Mutations in a nanobody directed at an actinomycete DUF2267 protein

The target was a DUF2267 domain-containing protein from Actinomycetes, or possibly one domain of it.

Target sequence: MKYNEFIEAVAGRVGGSQDEAAVLAVAVLATLAERLTADEAHDLSSELPKALQGPLRGRRSRPAEAFGVDEFVRRVAERAGVGPDRARVGTRAVFATLHEAVSGGEFRDVVAQLPPEFADLIETVPRHTRAPG

Starting nanobody, numbered sequentially along the chain: QVQLVESGGGLAQAGGSLRLSCAASGRTSDLQTMAWFRQPPGKEREFVAAGYKNVPFTYYADSVKGRFTISRDNAKNTVYLQMNSLKPEDTAVYYCAAGEEYYANPASRYQYWGQGTQVTVSS

Structure prediction before any mutation:
Amino acid sequence: MKYNEFIEAVAGRVGGSQDEAAVLAVAVLATLAERLTADEAHDLSSELPKALQGPLRGRRSRPAEAFGVDEFVRRVAERAGVGPDRARVGTRAVFATLHEAVSGGEFRDVVAQLPPEFADLIETVPRHTRAPG
Amino acid sequence: QVQLVESGGGLAQAGGSLRLSCAASGRTSDLQTMAWFRQPPGKEREFVAAGYKNVPFTYYADSVKGRFTISRDNAKNTVYLQMNSLKPEDTAVYYCAAGEEYYANPASRYQYWGQGTQVTVSS
Repeated sequence: MKYNEFIEAVAGRVGGSQDEAAVLAVAVLATLAERLTADEAHDLSSELPKALQGPLRGRRSRPAEAFGVDEFVRRVAERAGVGPDRARVGTRAVFATLHEAVSGGEFRDVVAQLPPEFADLIETVPRHTRAPG
Repeated sequence: QVQLVESGGGLAQAGGSLRLSCAASGRTSDLQTMAWFRQPPGKEREFVAAGYKNVPFTYYADSVKGRFTISRDNAKNTVYLQMNSLKPEDTAVYYCAAGEEYYANPASRYQYWGQGTQVTVSS
């Protein structure tokens, strides 16, 4: 999936502009980089468009932090400058877009590192119609 | 540490243009976001524009959208602010800021700051 296609899919799922979708995508990926092991964040990034790899590769190899879904959403909200409800919608949209964009094996590896409370965030969100390409 | 140096400020007439530059030096490889803030006379510092490293996305305050353009030269670790259609309300000290994380707006999330450059727009 190319960068523009990724951002369009997020925008369609959140019901927002491409600018907001880009901010939310970066916020979710940067927060994932903190929650996943460095190896898993790197593996995930290798299946994404180059423009979206930076947030996942982070500054340095850091131990994965062990925070739950509420803290995840709070960090997304702070990064994106949105309220918690919008951050939750954006987080769902980005996870659904990741599921579409990356291999099934890679998506399962990501989900395997997340506690069960993330189940509601990783539920499938309906895809919006994209331009044929 | 990172050092930021602004340049390009000065006096302009309403409707005119100025271009600001901010050069980053030091340990710049960890910088993810560079931004412009401004402090109008007697007011709090406010966000103007930001860009992320290697993401083709720029973010603007509503008050400058369509008039100002942020651009970034990652090879030179330099961010620019092209200011067109200047208004007296744009009069402020303009600050360059840089952060190691992907935050859009809050000034408290930027770790490094320049000394500021004065922009004055006369009516």

Binding was never measured; all structures and effects described here came from a predictive model.

The first mutant combined P56I in CDR2 with Y102N+Y103W in CDR3. The starting nanobody, which served as the reference, could not be placed reliably on the target, so the original residues had no assignable contacts. The predicted binding outlook was negative. The mutant also lacked a reliable pose, leaving no structural explanation, and was set aside.

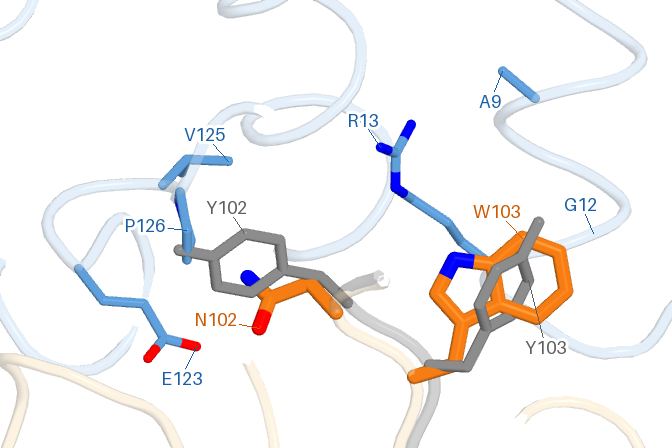
Y102N+Y103W near target R13, E123 and V125, with the old binder overlaid on the new pose, old side chains in gray, new ones in orange and target residues in blue. The close-ups each come from a single predicted structure, whose polar contacts are dashed; the discussion ignores those that don't recur across predictions.

F57N replaced a CDR2 phenylalanine whose contacts were likewise unknown. Next to the reference, this mutant was predicted to bind far better. A defined pose emerged, in which N57 hydrogen-bonded to target Y3 and D19 and packed against D19 and A22. An amide can both donate and accept hydrogen bonds, which probably suited this polar site as a phenyl ring could not. The mutant became the reference.

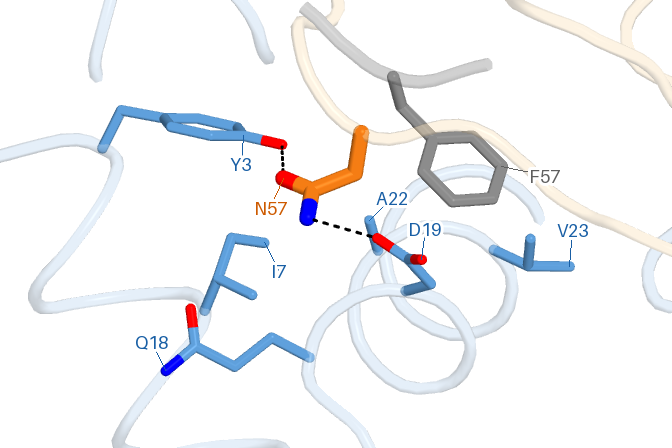
F57N with target Y3, D19 and A22.

Y52M+N54V+E101D altered binder Y52, which lay against target V23 and V26, N54, which grazed target A51, and E101, which had no stable partner. With these mutations introduced, predicted affinity fell sharply, and the pose became uncertain. Removing a broad ring from the two valines was a plausible cause, although the three effects could not be separated.

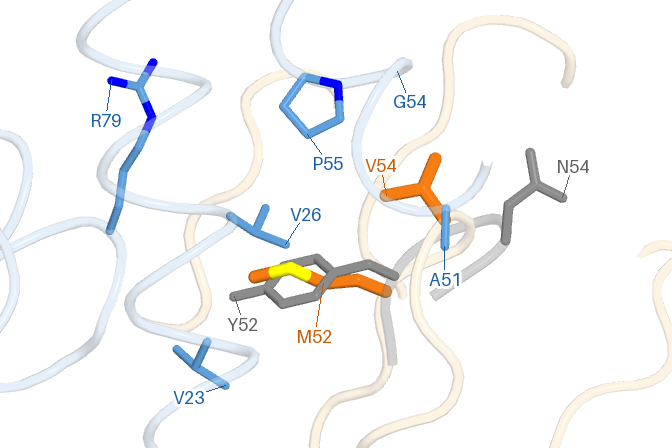
Y52M+N54V with target V23, V26 and A51.

E101K alone reversed the charge of that CDR3 glutamate, which made no lasting contact with the target. Per the model, binding moved steeply downward, and no reliable pose remained. Lost contacts could not account for this, but a lysine may have been repelled by nearby target arginines such as R79.

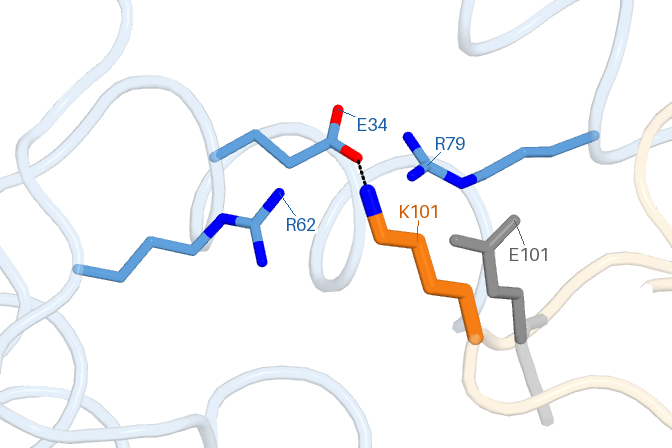
E101K with target E34, R62 and R79.

In N54G+T58N+G99T, the original binder residues were peripheral: N54 brushed target A51, T58 brushed target D19, and G99 had no consistent contact. Computed affinity following these mutations turned out higher. The new residues were just as peripheral, so the contacts did not explain the gain, and no single mutation could be credited. All three were carried into the reference.

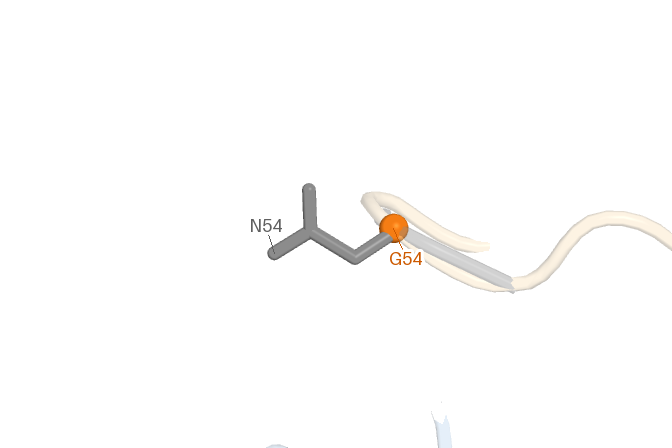
N54G, with no target residue close enough to be drawn.

V55I+N57F+S108G changed binder V55, which rested on target Y3, the hydrogen-bonding N57, and S108, which did not engage the target. The modelled outlook for binding was strongly negative. I55 still met Y3, but F57 only packed against target A22 and V23, and binder Y52 lost its contact with V23. The missing hydrogen bonds to Y3 and D19 probably contributed, in keeping with the earlier single mutation at 57.

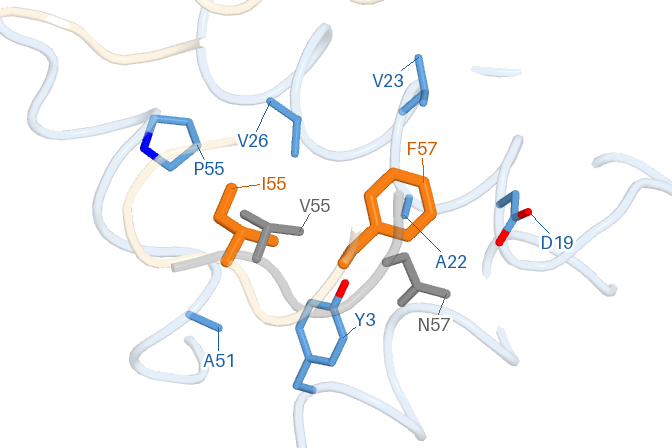
V55I+N57F with target Y3, D19, A22 and V23.

Y102L replaced a CDR3 tyrosine that lay across target V26, G54 and P55. Compared with the reference, the mutant was expected to bind less well. Leucine kept V26 and P55 and reached target A30, but no longer covered G54. Hydrophobicity alone thus seemed insufficient, and a flat ring may have better fitted the shallow surface formed by glycine and proline.

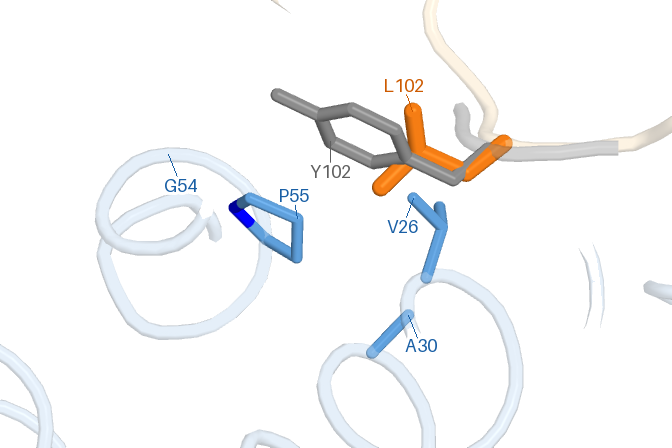
Y102L with target V26, A30, G54 and P55.

N57T+N58G+Y103H involved binder N57, bonded to target Y3 and D19, N58, at the fringe of D19, and Y103, packed against target E78 and R79. With the three in place, predicted affinity dropped markedly. G58 and H103 retained their predecessors' contacts, whereas T57 hydrogen-bonded only to Y3 and merely packed against D19 and A22. Threonine may have been too short to bond with both partners, though its effect was not isolated.

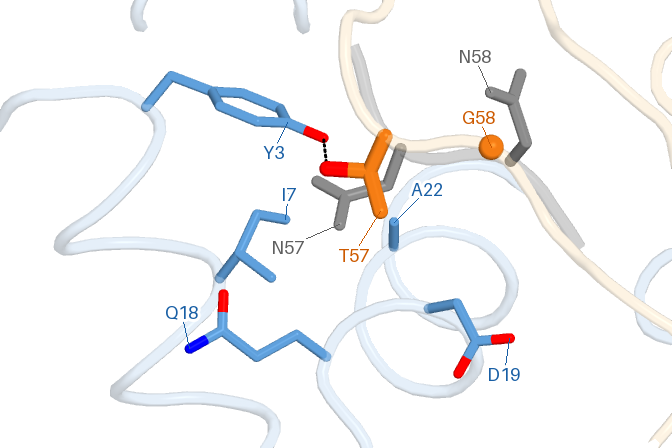
N57T+N58G with target Y3, D19 and A22.

N58S+E101D+Y103R again changed N58 and Y103, together with E101, which in this reference lightly touched target R79. In the model, binding moved neither up nor down to any clear degree. S58 remained marginal, D101 formed salt bridges with target R59 and R79, and R103 formed one with target E78. Binder N105 gained a backbone hydrogen bond to R79. However, binder R103 and R109 sat close to the like charges of target R79 and R74, respectively, and binder A104 lost its packing on target A80. Gains and penalties may have cancelled, and the reference was retained.

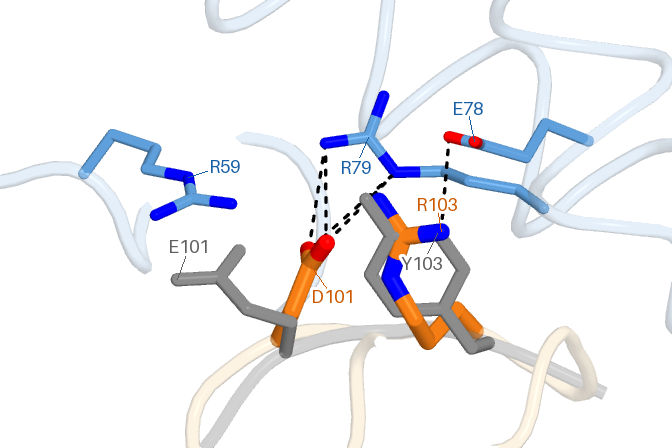
E101D+Y103R with target R59, E78 and R79.

V55M+N57K+A104D replaced binder V55 and N57, both in contact with target Y3, and A104, which packed on target A80 and made a backbone-to-backbone hydrogen bond with R79. Predicted affinity turned out much lower, and the mutant could not be placed with confidence. Lysine probably could not reproduce the amide's paired bonds, and aspartate put a charge beside a small nonpolar residue, but any of the three could have been responsible.

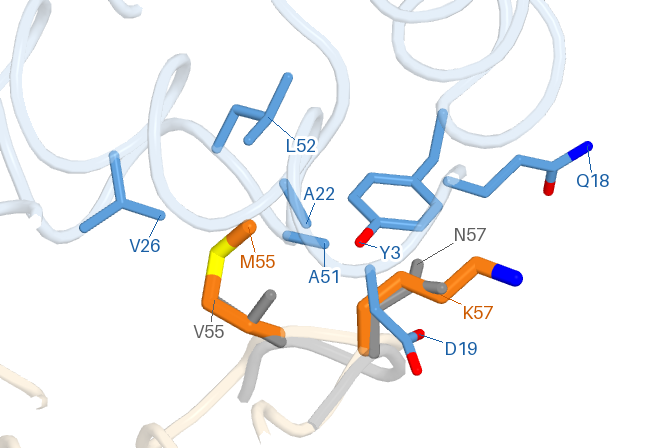
V55M+N57K overlaid on the reference pose, with target Y3, D19, A22 and V26.

Y52V+Y102K+R109T changed the two binder tyrosines that shared target V26, along with R109, which formed a salt bridge with target E78. The computed binding outlook was decidedly negative, with no dependable pose. Stripping both rings from the hydrophobic patch while also removing an ion pair presumably left too little to hold the nanobody in place.

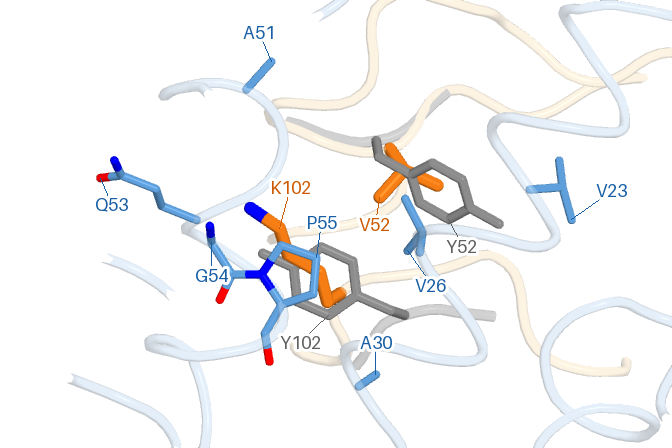
Y52V+Y102K overlaid on the reference pose, with target V23, V26, G54 and P55.

P106A+A107E+S108G altered a CDR3 stretch in which P106 just reached target E78 and the other two residues had no regular partner. Next to the reference, the mutant was predicted to bind better. The three positions gained no contacts, and binder A104 no longer packed on target A80. The cause was therefore unclear, although replacing proline and adding glycine may have let the loop settle differently. This mutant became the reference.

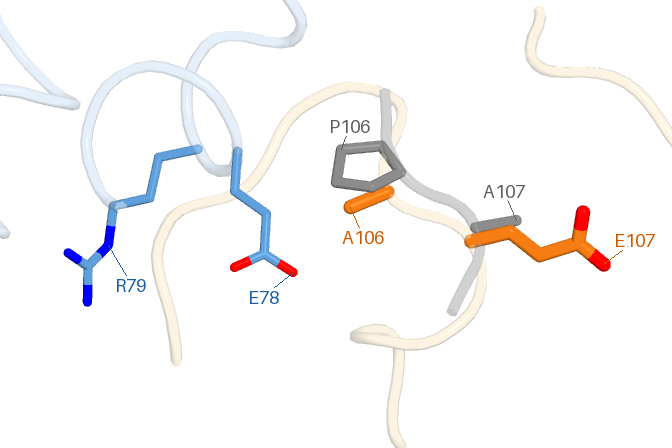
P106A+A107E with target E78 and R79.

Y102K+N105D+R109T was made in this background, where binder Y102 covered target V26, A30, G54 and P55 and made a hydrogen bond, involving backbone, with R79. Binder N105 skimmed target G81, and R109 paired with target E78. With these mutations introduced, modelled affinity fell steeply and the pose was no longer defined. A charged lysine probably suited the nonpolar patch poorly, but it had been accompanied by R109T both times, so their effects remained entangled.

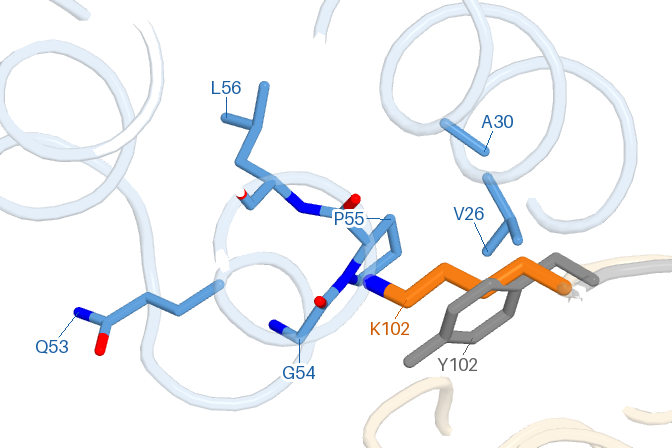
Y102K overlaid on the reference pose, with target V26, A30, G54 and P55.

Y52V+Y59L+Y102S replaced three binder tyrosines: Y52 on target V23 and V26, Y59 on V23, and Y102 on the patch around V26 and P55. According to the model, binding moved far downward. L59 still packed on V23, but V52 scarcely reached V26, S102 kept only P55, and binder V55 lost its contact with target Y3. The smaller side chains at 52 and 102 apparently could not span the surface that the rings had covered.

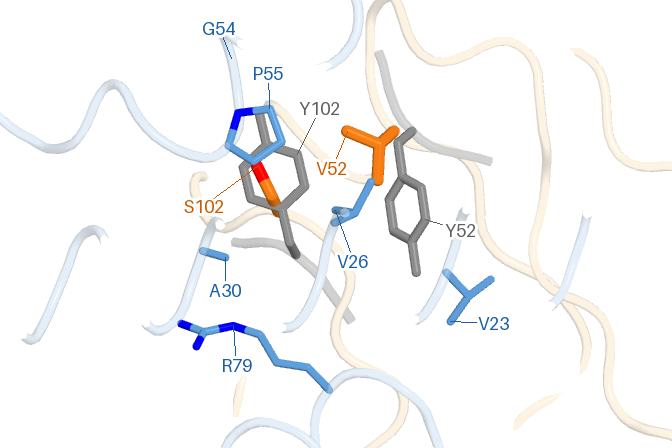
Y52V+Y102S with target V23, V26, A30, G54 and P55.

G54N+N57F+G108S restored three starting residues. In the reference, binder G54 grazed target A51, N57 bonded to target Y3 and D19, and G108 had no steady partner. Predicted affinity following these reversions was lower. Contacts at 54 and 108 were unchanged, while F57 packed against target D19, A22 and V23 without hydrogen bonds. Extra packing again seemed a poor substitute for the amide, although the other reversions may have contributed.

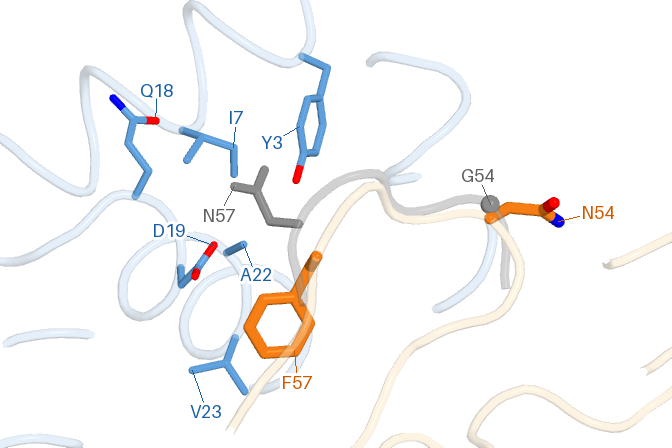
G54N+N57F with target Y3, D19, A22 and V23.

The best design overall was the reference carrying N54G+F57N+T58N+G99T+P106A+A107E+S108G. It had a confidently modelled interface and was predicted to bind far better than the starting nanobody.

Final sequence: QVQLVESGGGLAQAGGSLRLSCAASGRTSDLQTMAWFRQPPGKEREFVAAGYKGVPNNYYADSVKGRFTISRDNAKNTVYLQMNSLKPEDTAVYYCAATEEYYANAEGRYQYWGQGTQVTVSS

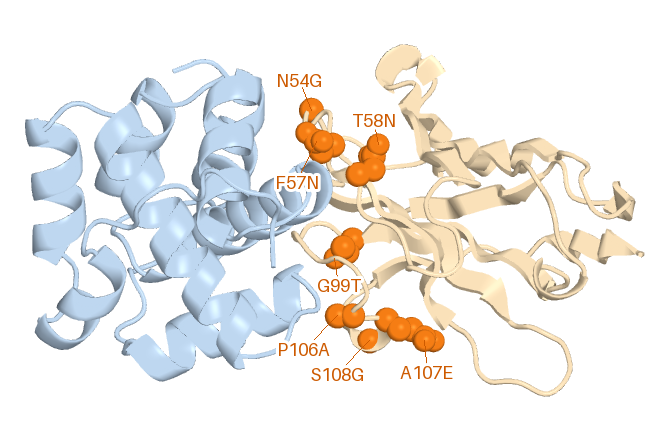
The final complex, with the target in pale blue, the binder in pale orange and side chains that differ from the start as orange spheres.

For this largely helical site, the predictions favored a polar anchor beside a broad nonpolar contact. The anchor was asparagine at binder position 57, hydrogen-bonded to target Y3 and D19, with binder V55 and P56 also resting on Y3. Aromatic rings were preferred at binder 52 and 102, covering target V23, V26, A30, G54 and P55, while binder Y59 added packing on V23. At the charged edge, binder Y103 packed on target E78 and R79, the A104 backbone bonded to R79, and R109 paired with E78.

The model disfavored phenylalanine at 57, leucine at 102 and lysine at 101, where an acidic residue appeared more suitable. Mutants with threonine or lysine at 57, non-aromatic residues at 52, serine or lysine at 102, aspartate at 104 or threonine at 109 were also predicted to bind worse, though these were only examined in combination. Added salt bridges brought no net predicted gain in a mutant that also placed like charges together, whereas two sets of mutations at positions with little target contact did, for reasons the contacts left open.